# Side-chain replacements in a minibinder against ABC-three component system middle component 7

An aspartate surrounded by leucines and aromatic rings was the most distinctive residue of the site on the target, ABC-three component system middle component 7 from Acinetobacter. All structures and binding outcomes described here came from computation, and none was measured.

Target sequence: MITPNKTIPLKSSVIYKCIYILEKDFESIYLVDLYRDIISKFDGVDEFLYSIDVLFLLNLVDVDFELGKISRC

Starting design, a helical minibinder of 76 residues: MTKEQIERLYYLADIPEEELNEYLEETLKELVKVYGKEFGFSDEEKKNMVKKMSKKDRKELRKELKELKKIIEENQ

Co-folded model of the target and the binder:
Amino acid sequence: MITPNKTIPLKSSVIYKCIYILEKDFESIYLVDLYRDIISKFDGVDEFLYSIDVLFLLNLVDVDFELGKISRC
Amino acid sequence: MTKEQIERLYYLADIPEEELNEYLEETLKELVKVYGKEFGFSDEEKKNMVKKMSKKDRKELRKELKELKKIIEENQ
């Protein structure tokens, strides 16, 4: 019974996490390199990829799904 | 944000929740696939990540998109 061990910040905003990504200075970067650079801002890679998902749907970034590379739109 | 990106935000904020969830799920599957390939994740690990992510509370995102739309409208 390990339910209390999983704390999800109620005030954590996906949009706020998206801003962490947008604040980084890159034109084009591999997803793994980007995550390595900002890993401290996220609660695991799943939150990071969810944030990239949102940015892509908003057309704020472009993703090369073959290379795993992200670019600014 | 460009005019096109703002229009995209408004569209995503106004569609039915189920439609938004479909977009999120399809893109998420592709992101997990490409990220896992680069990181050397096994097929099992990739599958588990997609399952974990598909259980996220996506209602919260819809609220946040509507909030962002409101902020942009107030600053235009």

The binder's second helix lay across that aspartate, target D53, while its first and fourth helices met the target around L58 and I15. Each variant was made from, and compared with, the best design so far, called the baseline.

## L24->S

Predicted affinity was far lower with L24->S. In helix 2, binder L24 had rested against target Y50 and L57. The variant could not be placed reliably, so its contacts were unknown, but a small polar serine probably left that hydrophobic surface uncovered.

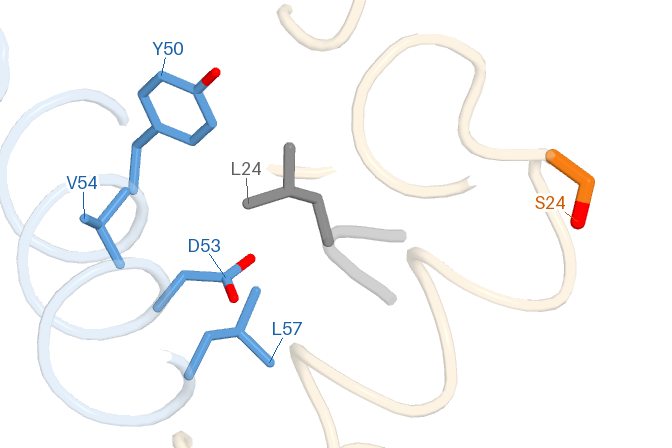
L24->S laid onto the earlier design's pose, with the old side chain gray, the new one orange, and target Y50, D53, V54 and L57 blue. Only one of the repeated predictions is pictured each time, with dashes for its possible hydrogen bonds; the text follows the consensus of the predictions, so the two can differ.

## L31->N

L31->N scored far below the baseline. This helix 2 leucine had nestled among target L49, I52, D53, V63 and F65, whereas asparagine made only a hydrogen bond to D53. That bond, and another to D53 from binder T27, apparently could not repay the lost hydrophobic packing.

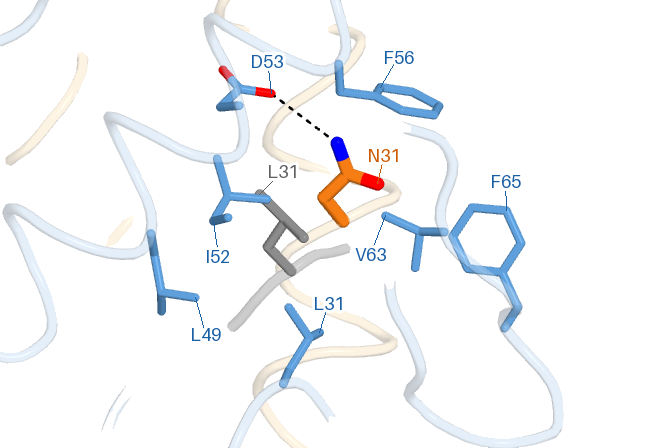
Binder L31->N among target L49, I52, D53, V63 and F65.

## Y35->L

Y35->L raised predicted affinity and became the baseline. In helix 2, leucine kept the tyrosine's contacts with target L31, V32 and L49 but gave up V45, which binder M49 picked up. Binder V34 also reached target L31, and binder F39 reached target Y35. The smaller side chain may have let its neighbours settle closer.

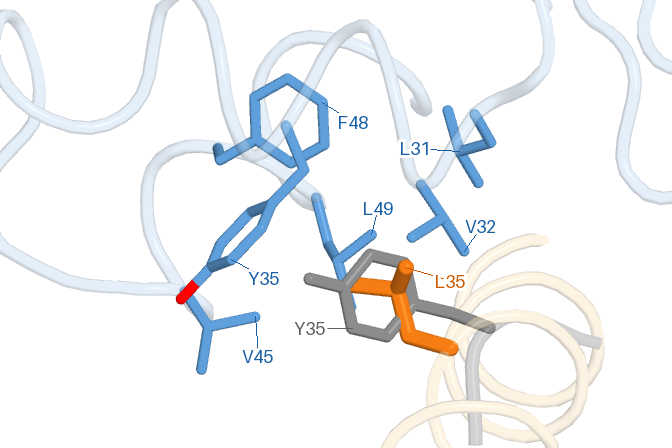
Binder Y35->L beside target L31, V32, Y35, V45 and L49.

## F39->V/M53->K

The loop replacements F39->V/M53->K scored about level with the baseline and were not kept. Valine retained the phenylalanine's contact with target Y35 but lost V32, while lysine lay against target Y50 as methionine had. Binder L35 gained target Y35 and F48, possibly offsetting the loss.

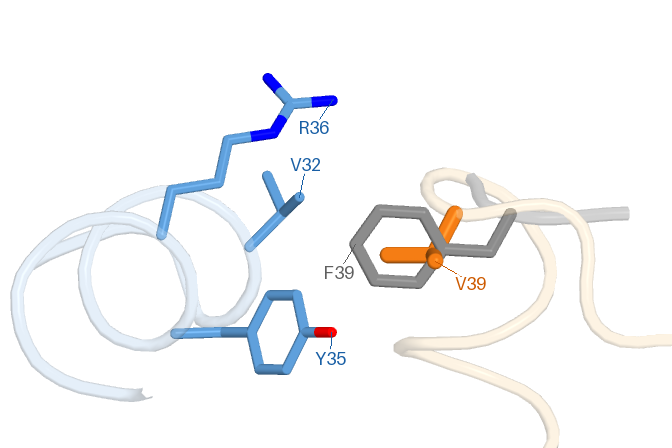
F39->V near target V32, Y35 and R36.

## E30->R/E64->V

With E30->R/E64->V, predicted affinity was essentially unchanged, and the baseline stayed. Arginine in helix 2 leaned on target F65 as glutamate had. In helix 4, valine still touched target I15 but lost the hydrogen bonds to S13 and the backbone of V14 and I15. Those bonds seemed to add little, unless the two replacements cancelled out.

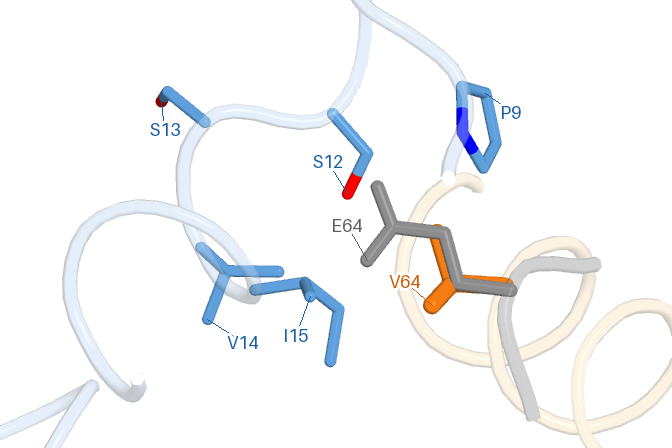
E64->V beside target S13, V14 and I15.

## L35->A

The L35->A variant fell below the baseline. Alanine reached target L49 but no longer L31 or V32, and binder V34 also lost target L31. Since leucine outscored both tyrosine and alanine, this position appeared to suit a medium-sized hydrophobic side chain.

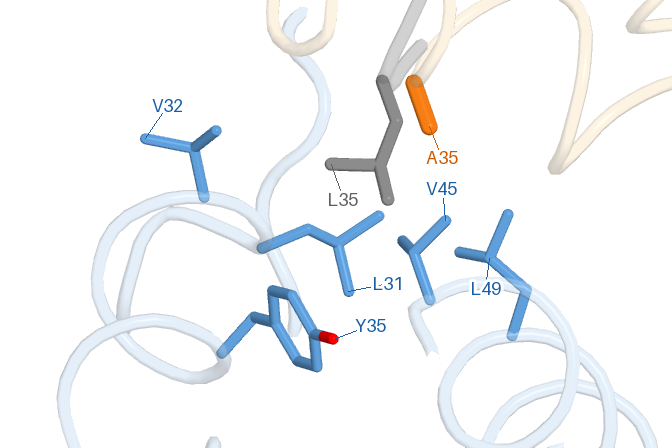
L35->A facing target L31, V32 and L49.

## L28->F

L28->F scored above the baseline and was carried forward. The helix 2 leucine had touched target L49 and made a backbone hydrogen bond to D53. Phenylalanine lacked that bond in this model but spanned target L49 and Y50, so the gain plausibly came from a broader ring meeting an aromatic neighbour.

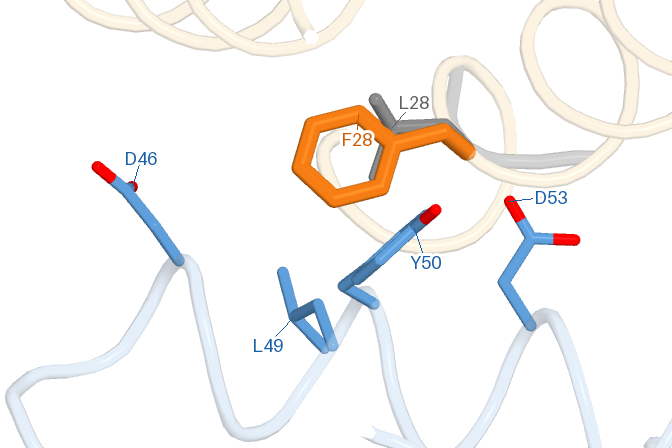
L28->F with target D46, L49, Y50 and D53.

## L31->I

Predicted affinity dropped sharply with L31->I. Isoleucine kept target L49, I52, D53 and F65 but missed V63, and binder V34 lost target L31. These changes were modest for so large a fall. Isoleucine branches closer to the backbone than leucine, which may have suited both the pocket and the helix less well.

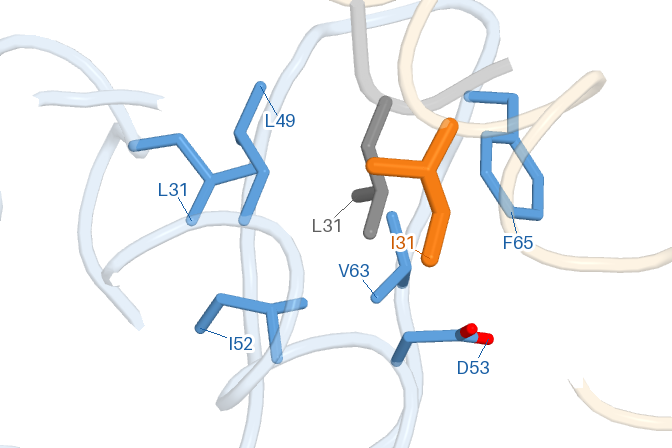
Binder L31->I surrounded by target L49, I52, D53, V63 and F65.

## F28->D/F39->D

F28->D/F39->D landed far below the baseline. Binder D28 exchanged packing against target L49 and Y50 for a negative charge close to target D53, and D39 lost the phenylalanine's hold on target V32 and Y35. The salt bridge from binder K52 to target D46 also disappeared. Charge repulsion and lost packing were both likely causes, though neither replacement was tested alone.

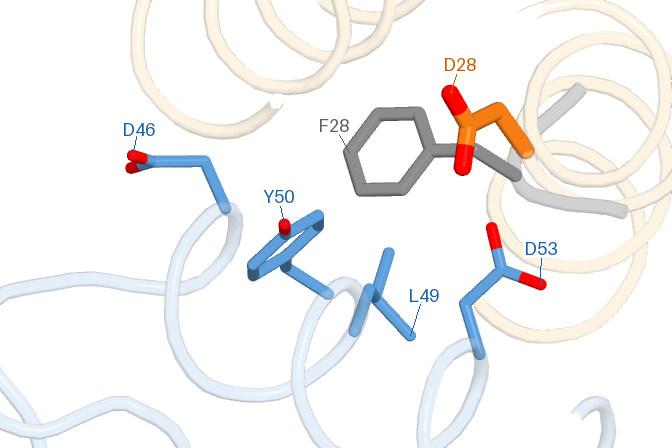
F28->D next to target D46, L49, Y50 and D53.

## T2->S/F39->P

Predicted affinity was higher for T2->S/F39->P, which became the new baseline. Position 2, near the binder's N-terminus, had no lasting target contact before or after. Proline gave up loop packing against target V32 and Y35 and made a backbone hydrogen bond to R36.

Elsewhere, binder E25 gained a hydrogen bond to target Y50 and binder L35 reached target Y35, while some contacts lapsed, including binder K52's salt bridge. Proline may have favorably reshaped the loop, but its effect was not separated from the serine's.

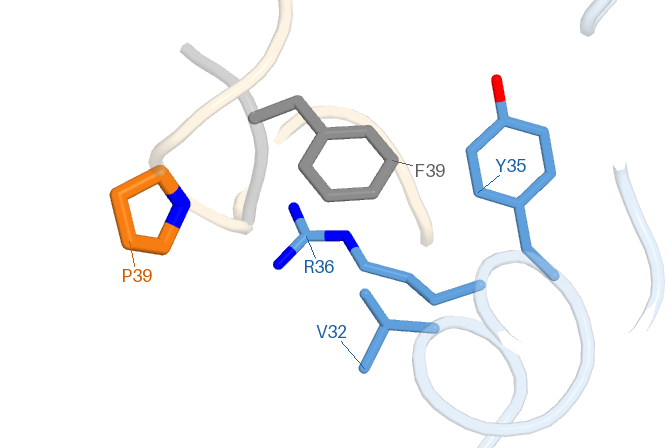
F39->P alongside target V32, Y35 and R36.

## R8->M/E45->W

R8->M/E45->W lowered predicted affinity. In helix 1, methionine kept the arginine's contact with target L58 but lost N59. In helix 3, tryptophan traded a hydrogen bond to target Y35 for packing against V45. Hydrogen bonds from binder E4 to target N59 and binder E25 to target Y50 also went. The added nonpolar contact seemingly did not cover these losses, and either replacement could have been responsible.

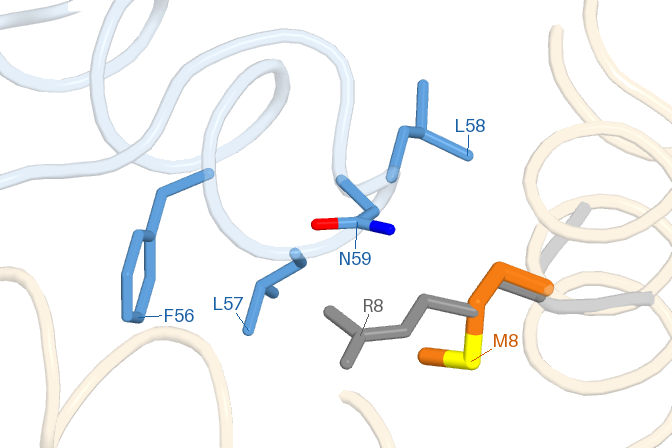
R8->M near target L57, L58 and N59.

## L9->E

The score for L9->E was far below the baseline's. Binder L9, in helix 1, had sat against target L58, and the variant yielded no dependable binding arrangement. Burying a charge against leucine is costly, which probably explained the result.

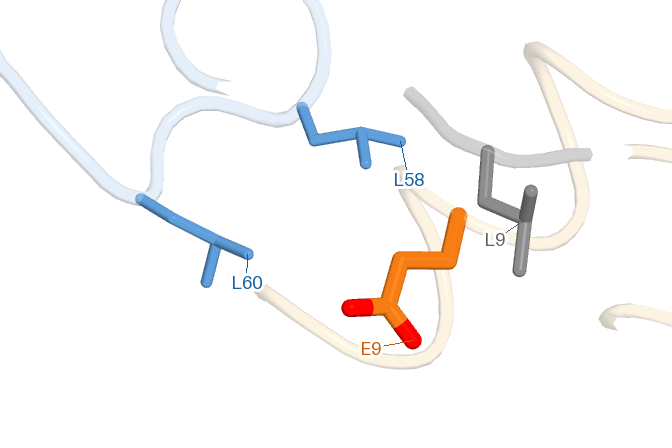
L9->E beside target L58 and L60.

## E30->R/E45->N

E30->R/E45->N gave much lower predicted affinity. Arginine again kept the contact with target F65. Asparagine lost the glutamate's hydrogen bond to target Y35 and only grazed Y35 and V45, while binder P39 lost its bond to target R36. Because E30->R had been tolerated earlier, the shorter side chain at 45 was the likelier cause, although that earlier variant had a different baseline and partner replacement.

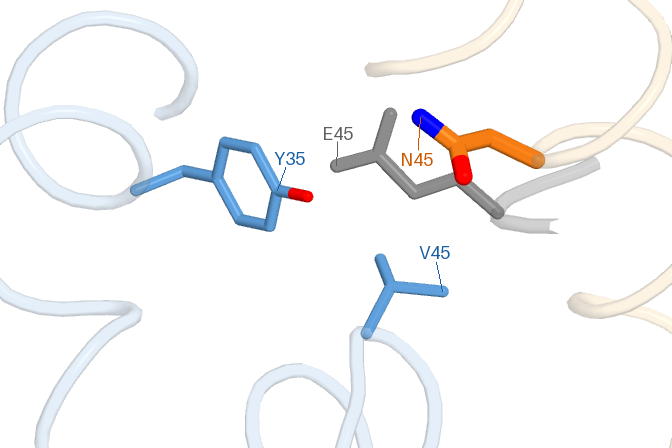
E45->N with target Y35 and V45.

## E67->Q

E67->Q made no appreciable difference to predicted affinity and was not adopted. Neither side chain at this helix 4 position engaged the target consistently, so the charge presumably mattered little.

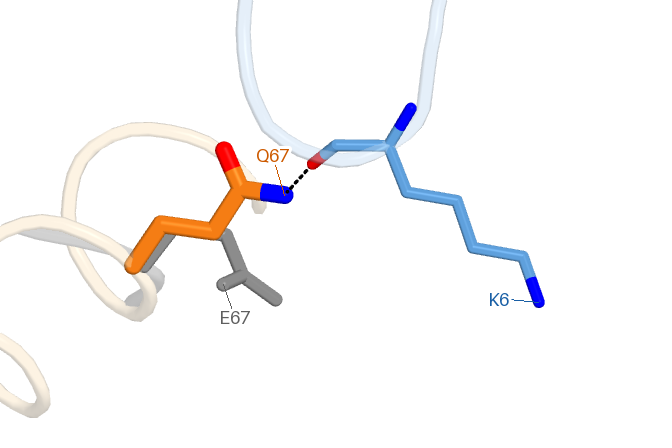
E67->Q and target K6.

## E4->K

E4->K scored on a par with the baseline, which was retained. In helix 1, lysine rested against target N59 where glutamate had made a hydrogen bond. Binder P39 lost its bond to target R36 and binder L68 lost target I15, suggesting that these contacts were dispensable.

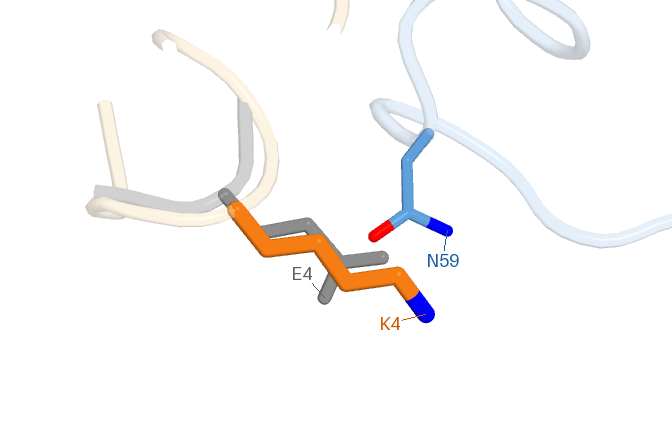
E4->K next to target N59.

## L12->A

L12->A left predicted affinity far lower. The helix 1 leucine had covered target L57 and L58, whereas alanine reached only L57. Binder E25 also lost target Y50, and binder F28 lost the backbone bond to target D53 that it made in this baseline. A gap over L58 may have loosened the wider interface.

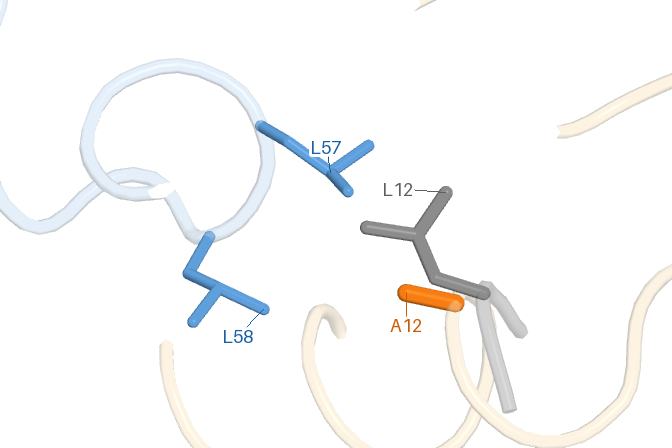
L12->A facing target L57 and L58.

## T2->S/L28->F/Y35->L/F39->P

The best design overall carried T2->S/L28->F/Y35->L/F39->P. It scored far above the starting design, and its interface was predicted with confidence.

Final sequence: MSKEQIERLYYLADIPEEELNEYLEETFKELVKVLGKEPGFSDEEKKNMVKKMSKKDRKELRKELKELKKIIEENQ

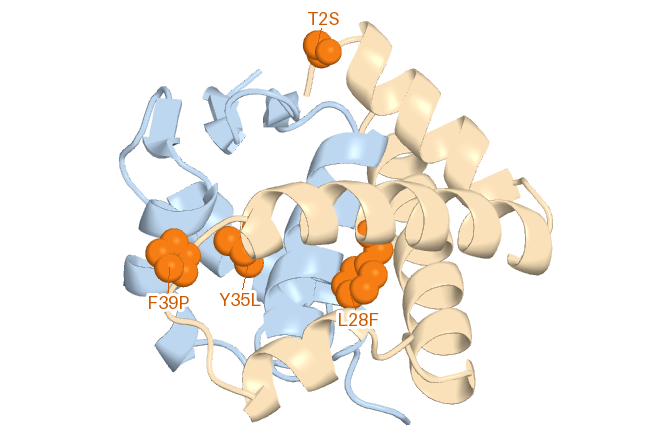
The final complex, with the target pale blue, the binder pale orange, and side chains that differ from the start as orange spheres.

## What the predictions favored

The predictions favored closely fitted hydrophobic side chains on binder helices 1 and 2. Leucines at 9, 12 and 24 covered target L57 and L58, and leucine at 31 filled the pocket formed by target L49, I52, D53, V63 and F65. Binder position 28 did best with an aromatic ring across target L49 and Y50, and position 35 with a mid-sized aliphatic side chain.

Around that core, paired replacements gave more tentative support to proline at binder 39 and to a glutamate at 45 that could hydrogen-bond to target Y35. Binder positions 4 and 67 tolerated changes of charge, as did 53 and 64 within pairs.

The changes to avoid, on these predictions, were shrinking the core leucines, making them polar or charged, swapping binder L31 even for its isomer, and probably placing a negative charge beside target D53.